# Tuning a minibinder against a bacterial Rieske domain

The target is a bacterial Rieske domain-containing protein: MKDSDQYIAVLDTSDIEMGHSVSVNLDGKNVLICNTEEGFFAVEDMCTHALIPLCGGLIQGTLISCPLHGAVFDLKTGEVMSPPAFEDLKTFKLKIEGTSIKVLKPET

The starting design is a helical minibinder of 80 residues: SGSKRAVVTEVMREMAEKRQKKMEKKAPEMAAEKKEKQRQFVEEMGKKMSPDFVDEMARLKLAGKRKEAEKGIAKWANQQ

Structure prediction before any mutation:
Amino acid sequence: MKDSDQYIAVLDTSDIEMGHSVSVNLDGKNVLICNTEEGFFAVEDMCTHALIPLCGGLIQGTLISCPLHGAVFDLKTGEVMSPPAFEDLKTFKLKIEGTSIKVLKPET
Amino acid sequence: SGSKRAVVTEVMREMAEKRQKKMEKKAPEMAAEKKEKQRQFVEEMGKKMSPDFVDEMARLKLAGKRKEAEKGIAKWANQQ
């Protein structure tokens, strides 16, 4: 019950083709919603190396490559996978209800 | 000194290689594309480290505090 009250609908599943991503604003934070072979994932839309958006980066499997310098992150876990980044991404809890993509609103 | 720099650069290389191996399992083509850039990046970063930073990271590594050295290197490298 409380988890449903904290989840915010951000997109419809038809808004994101498989292999693509869309950036949404959630309470002033840019969150990247990614559609992958293993499902949808939500991460902060900022490469930890260059502080630029990850939106538009190449997605392969559950990995995304930063469009500027090609740092790679695992969208499922946030784990940094290659230089020039050496710090992980923040991830967000996401669920699909029907065709609605919902992201858990962060409290802190 | 150059010996301390080599120690610290080797720690950074090992960190990157561990991540590269994980990437190879998940996305072999992407991993192959990034491999040479990874090697070049580590070499360039090893040259950019200030003597004071090298001394501190080397001290941690040689004192058996490898995880602390890795955290310092990661934080520093991420800002370059």

The site spans target strands bearing Q60, L63, S65, V72 and D74, along with loops that include T48 and the stretch from E79 to E87. The binder meets it mainly with helices 1, 2 and 4.

Every structure and effect on binding here is a prediction model's presumably reasonable guess, and none is measured. Each variant makes one change to the parent sequence, the best design up to that point.

## 1. What does F41D do on helix 2?

Binder F41 rests against target P83, P84 and F86, and F41D trades its ring for a short, acidic side chain. The variant ranks about the same, so the parent sequence stays.

The aspartate only grazes the prolines, but binder A16, K37 and M45 gain contacts with target P83, H69 and F86, respectively. These may offset the missing ring.

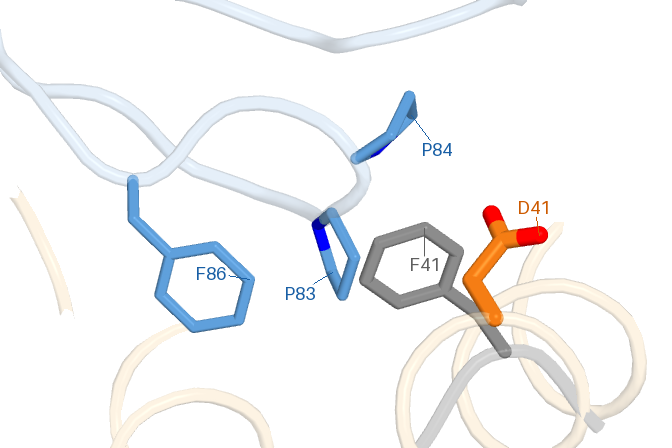
F41D beside target P83, P84 and F86, with the old side chain in gray, the new one in orange and target residues in blue. Dashes in these pictures mark polar contacts in a single prediction; the discussion ignores those that don't recur across predictions.

## 2. How does K22W fare?

On helix 1, binder K22 lies against target E79 and forms a salt bridge with it. K22W is predicted to impair binding.

The tryptophan cannot be placed with confidence, so its contacts are uncertain. A neutral ring cannot form the salt bridge, which is a plausible cost.

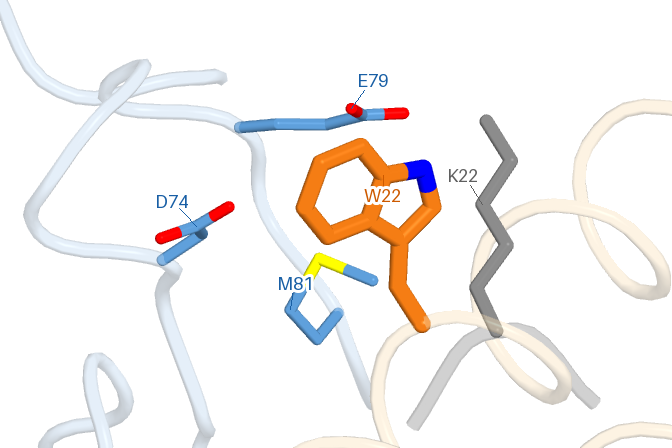
K22W with target D74, E79 and M81.

## 3. What comes of a shorter amide at position 38?

Binder Q38 touches target P83, and Q38N shortens it by one methylene group. This variant ranks better and becomes the parent sequence.

Asparagine still touches P83, while binder M15 and R19 stop packing against target F86, and binder K34 against target G70. The shorter amide may fit more comfortably beside the loop, but the contacts do not explain the gain.

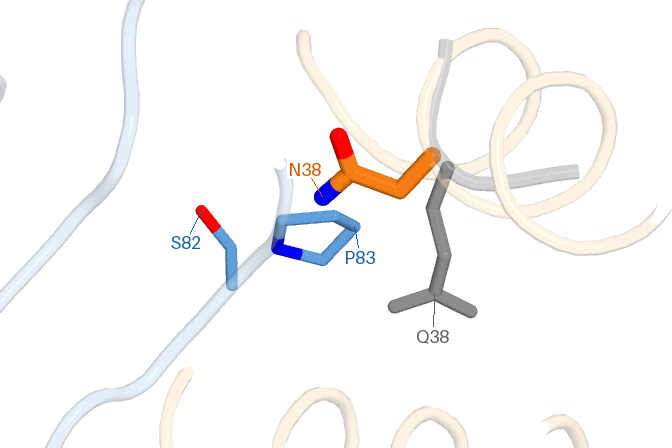
Q38N next to target S82 and P83.

## 4. What about tryptophan in the same place?

N38W puts a large ring system where binder N38 meets target P83. It ranks worse than the parent sequence.

Tryptophan spreads over target M81, S82, P83 and F86, and binder R19 gains a salt bridge to target D88. However, binder M30 loses its backbone hydrogen bond to target Q60, and binder A27 leaves target L63. Extra contact at the loop seems to come at the expense of the fit on the strands.

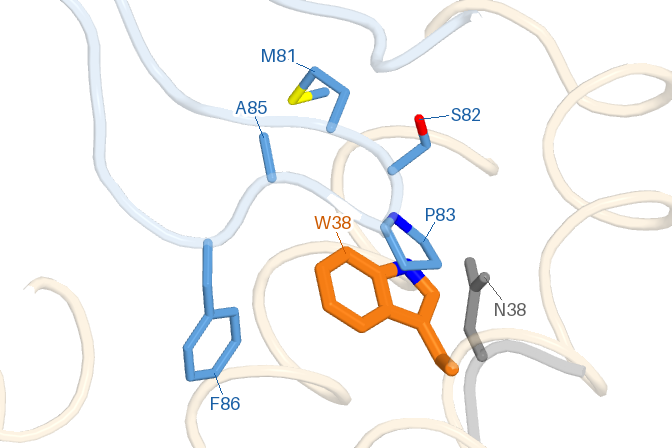
N38W with target M81, S82, P83 and F86, the old binder overlaid on the new pose.

## 5. How does glutamine compare with arginine at position 19?

Binder R19 leans on target M81 in the parent sequence. R19Q, which shortens the side chain and removes its charge, is predicted to impair binding.

Glutamine touches target M81, S82 and F86 and hydrogen-bonds to the backbone of A85. Over on helix 4, binder N78 loses its hydrogen bond to the target's T48 backbone and its packing against E87. Those losses may outweigh the local gains.

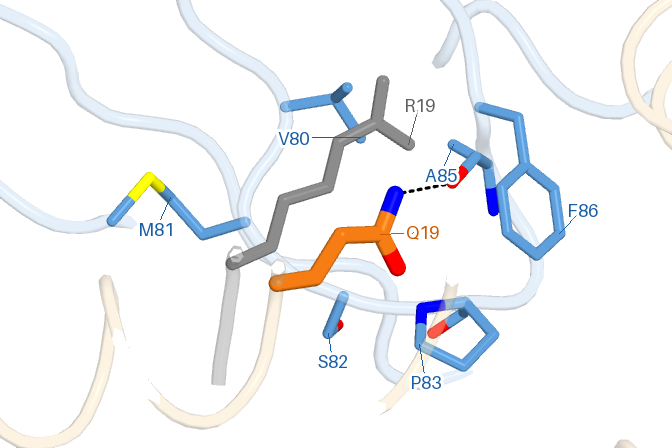
R19Q among target M81, S82, A85 and F86.

## 6. What is the effect of M23H?

Binder M23 reaches target L63, V72 and S82. With M23H, the design ranks worse.

Histidine contacts target V72 and M81 but not L63. Binder A27 and M30 also lose L63, and the backbone hydrogen bond to target Q60 disappears. A flexible, nonpolar methionine probably suits this hydrophobic patch better than a rigid, polar ring.

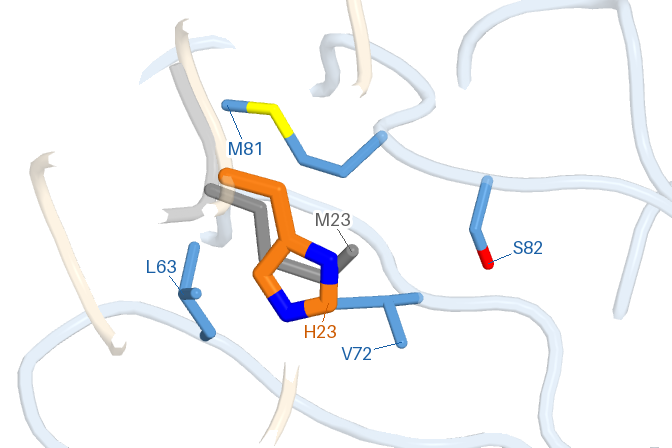
M23H with target L63, V72, M81 and S82.

## 7. How does tyrosine do at position 12?

Binder M12 sits against target F86, and M12Y makes that an aromatic pairing. The change is predicted to impair binding.

Tyrosine keeps the F86 contact without adding a partner, while binder N78 stops packing against target E87. The stiffer side chain may shift how the binder sits, though the contacts offer only thin evidence.

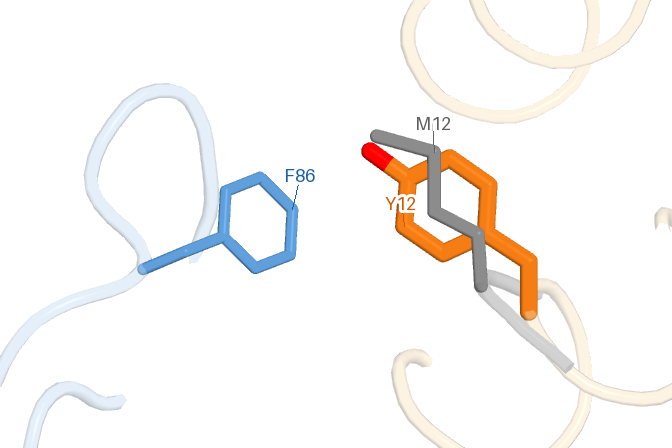
M12Y beside target F86.

## 8. What does a hydroxyl group do at position 41?

F41Y adds a hydroxyl to the binder ring that covers target P83, P84 and F86. It is predicted to improve binding and joins Q38N in the parent sequence.

Tyrosine covers the same residues, with no new hydrogen bond to the target. Aromatic rings generally stack well on proline, but the contacts leave tyrosine's advantage unexplained.

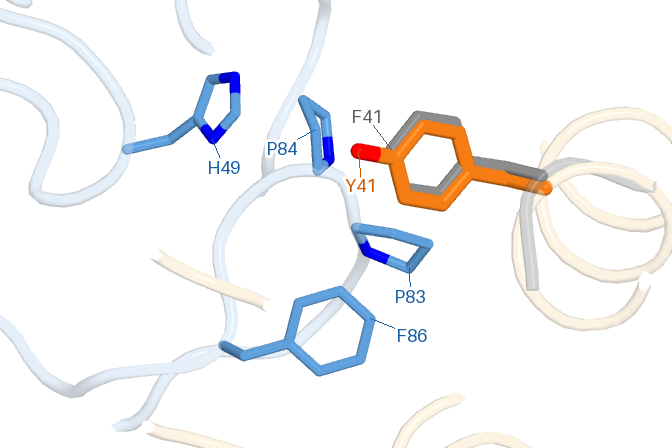
F41Y with target H49, P83, P84 and F86.

## 9. What happens when K75 becomes arginine?

Binder K75, on helix 4, only brushes target E87. K75R leaves the ranking essentially unchanged and is not carried forward.

Arginine makes equally faint contact. Exchanging one positive side chain for another at the rim probably alters little that the target encounters.

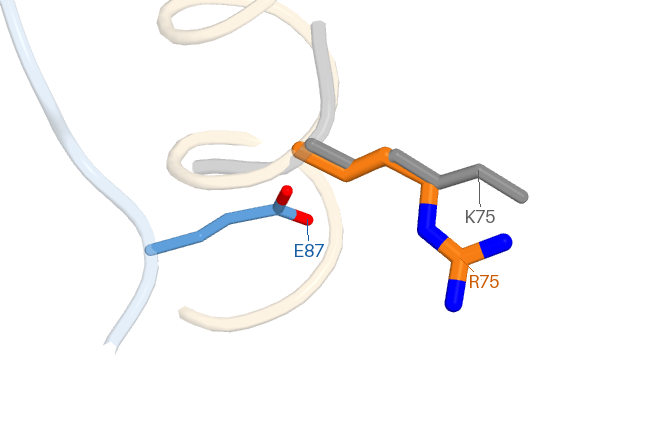
K75R near target E87.

## 10. Where does histidine rank at position 38?

N38H replaces the binder's small amide beside target P83 with an imidazole ring. The variant ranks far worse.

Histidine retains the P83 contact, but binder N78 loses its hydrogen bond to the target's T48 backbone. Together with N38W, this suggests that rings fit poorly here. Neither bulk nor the contacts fully account for so large a drop, given that histidine is smaller than tryptophan.

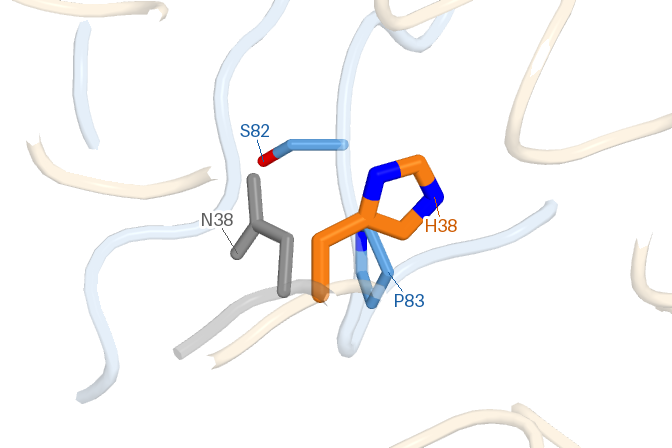
N38H alongside target S82 and P83.

## 11. What follows from trimming N78 to alanine?

Binder N78 hydrogen-bonds to the target backbone at T48, F86 and E87, and also engages the E87 side chain. N78A is predicted to impair binding.

Alanine still touches E87, but the hydrogen bonds are gone. An amide can both donate and accept such bonds, which likely helps hold the end of helix 4 against the target's loops.

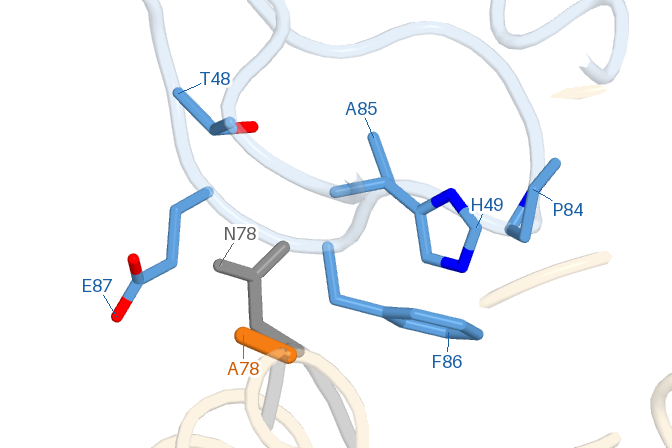
N78A with target T48, H49, F86 and E87.

## 12. How does serine fare at position 77?

Binder A77 presents its methyl group to target F86. Adding a hydroxyl through A77S gives a design that ranks worse.

Serine stays on F86 and binder M15 gains contact with it, but binder Y41 comes off that ring. Binder N78 also loses its hydrogen bond to target T48. A polar group may be a poor match for this hydrophobic spot, unsettling its neighbors.

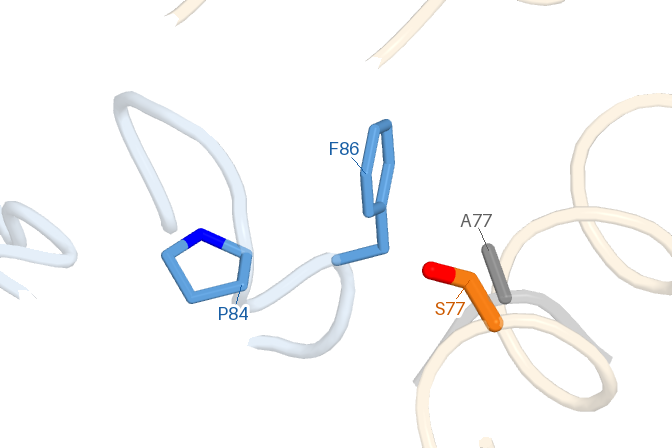
A77S beside target P84 and F86.

## 13. What does E29L do?

Binder E29, on helix 2, makes only glancing contact with target Q60. E29L ranks level with the parent sequence, which keeps its glutamate.

Leucine hardly reaches Q60 either, although binder N78 gains a backbone hydrogen bond to target H49. Position 29 appears too peripheral for a hydrophobic side chain to bury much target surface.

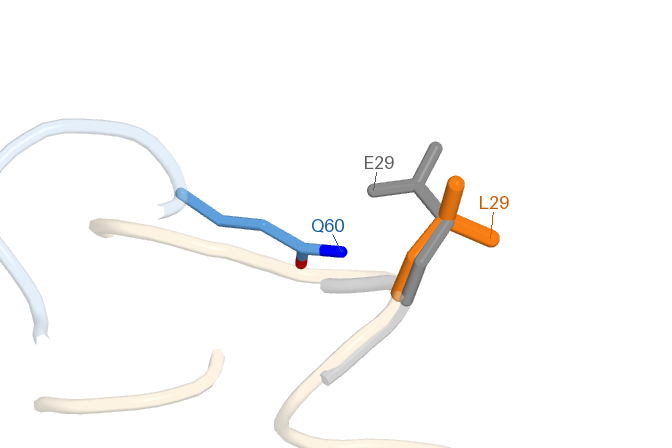
E29L near target Q60.

## 14. How does valine compare with alanine at position 16?

Binder A16 has no consistent contact with the target, and A16V gives it a larger, branched side chain. The variant ranks better, so the change enters the parent sequence.

Valine reaches target P83 and F86. Binder N38 also gains a hydrogen bond to target S82, while binder R19 leaves target V80. The added methyl groups probably fill a hydrophobic gap that alanine leaves open.

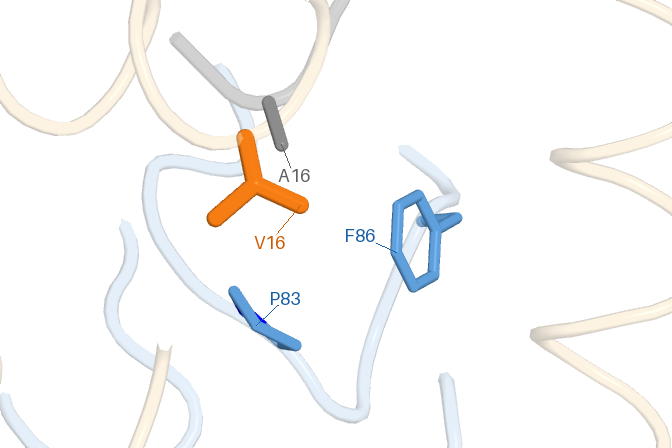
A16V with target P83 and F86.

## 15. What is the effect of leucine at position 26?

Binder K26 lies along target L63 and forms a salt bridge with target D74. K26L is predicted to leave binding about the same and is not kept.

Leucine preserves the L63 contact without the salt bridge, and binder R19 regains target V80. Either the charge pair contributes little, or nonpolar packing makes up for it.

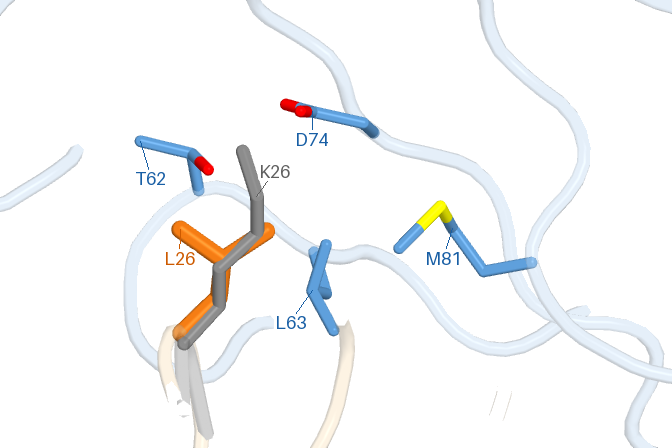
K26L among target T62, L63, D74 and M81.

## 16. How does K22Y fare?

Binder K22 now touches target M81 as well as forming its salt bridge with target E79. K22Y ranks worse.

Tyrosine keeps M81 and hydrogen-bonds to target D74, but the E79 bridge is lost. Binder K26 also switches its salt bridge from target D74 to target E38. As with K22W, losing the positive charge beside E79 is a likely cause.

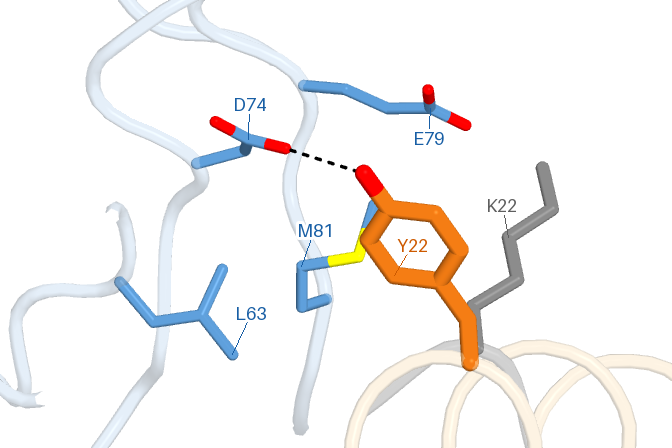
K22Y with target L63, D74, E79 and M81.

## The best design

The best design carries A16V+Q38N+F41Y. It ranks far better than the start, and its interface is predicted with confidence.

Its sequence is: SGSKRAVVTEVMREMVEKRQKKMEKKAPEMAAEKKEKNRQYVEEMGKKMSPDFVDEMARLKLAGKRKEAEKGIAKWANQQ

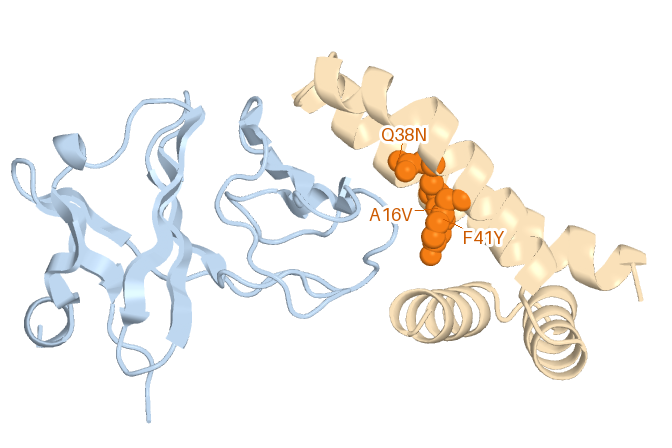
The whole final complex, with the target in pale blue, the binder in pale orange and the side chains of A16V+Q38N+F41Y as orange spheres.

## What this target wants from a binder

The predictions favor a close, largely nonpolar fit around target P83, P84 and F86. The binder supplies it with a flexible M12, a compact V16, the ring of Y41 and small alanines at 74 and 77. Tyrosine ranks best of the residues tried at 41, though the tie between aspartate and phenylalanine suggests that a ring is not essential. On the strands, binder M23 and M30 cover target L63 and V72, while binder K34 hydrogen-bonds to target S65 and G70. Binder positions 30, 34 and 74 are never varied, so their roles rest on modelled contacts alone.

Among polar residues, the predictions favor a short amide at binder 38 beside target S82 and P83, a lysine at 22 facing target E79, and an asparagine at 78 bonding to the target backbone. Binder positions 26, 29 and 75 tolerate the changes tried.

They disfavor rings at binder positions 12, 22, 23 and especially 38, as well as glutamine at 19, serine at 77 and alanine at 78. A side chain that touches more of the target can still rank worse, so the predictions favor added contact that leaves the fit on the strands and at helix 4 intact.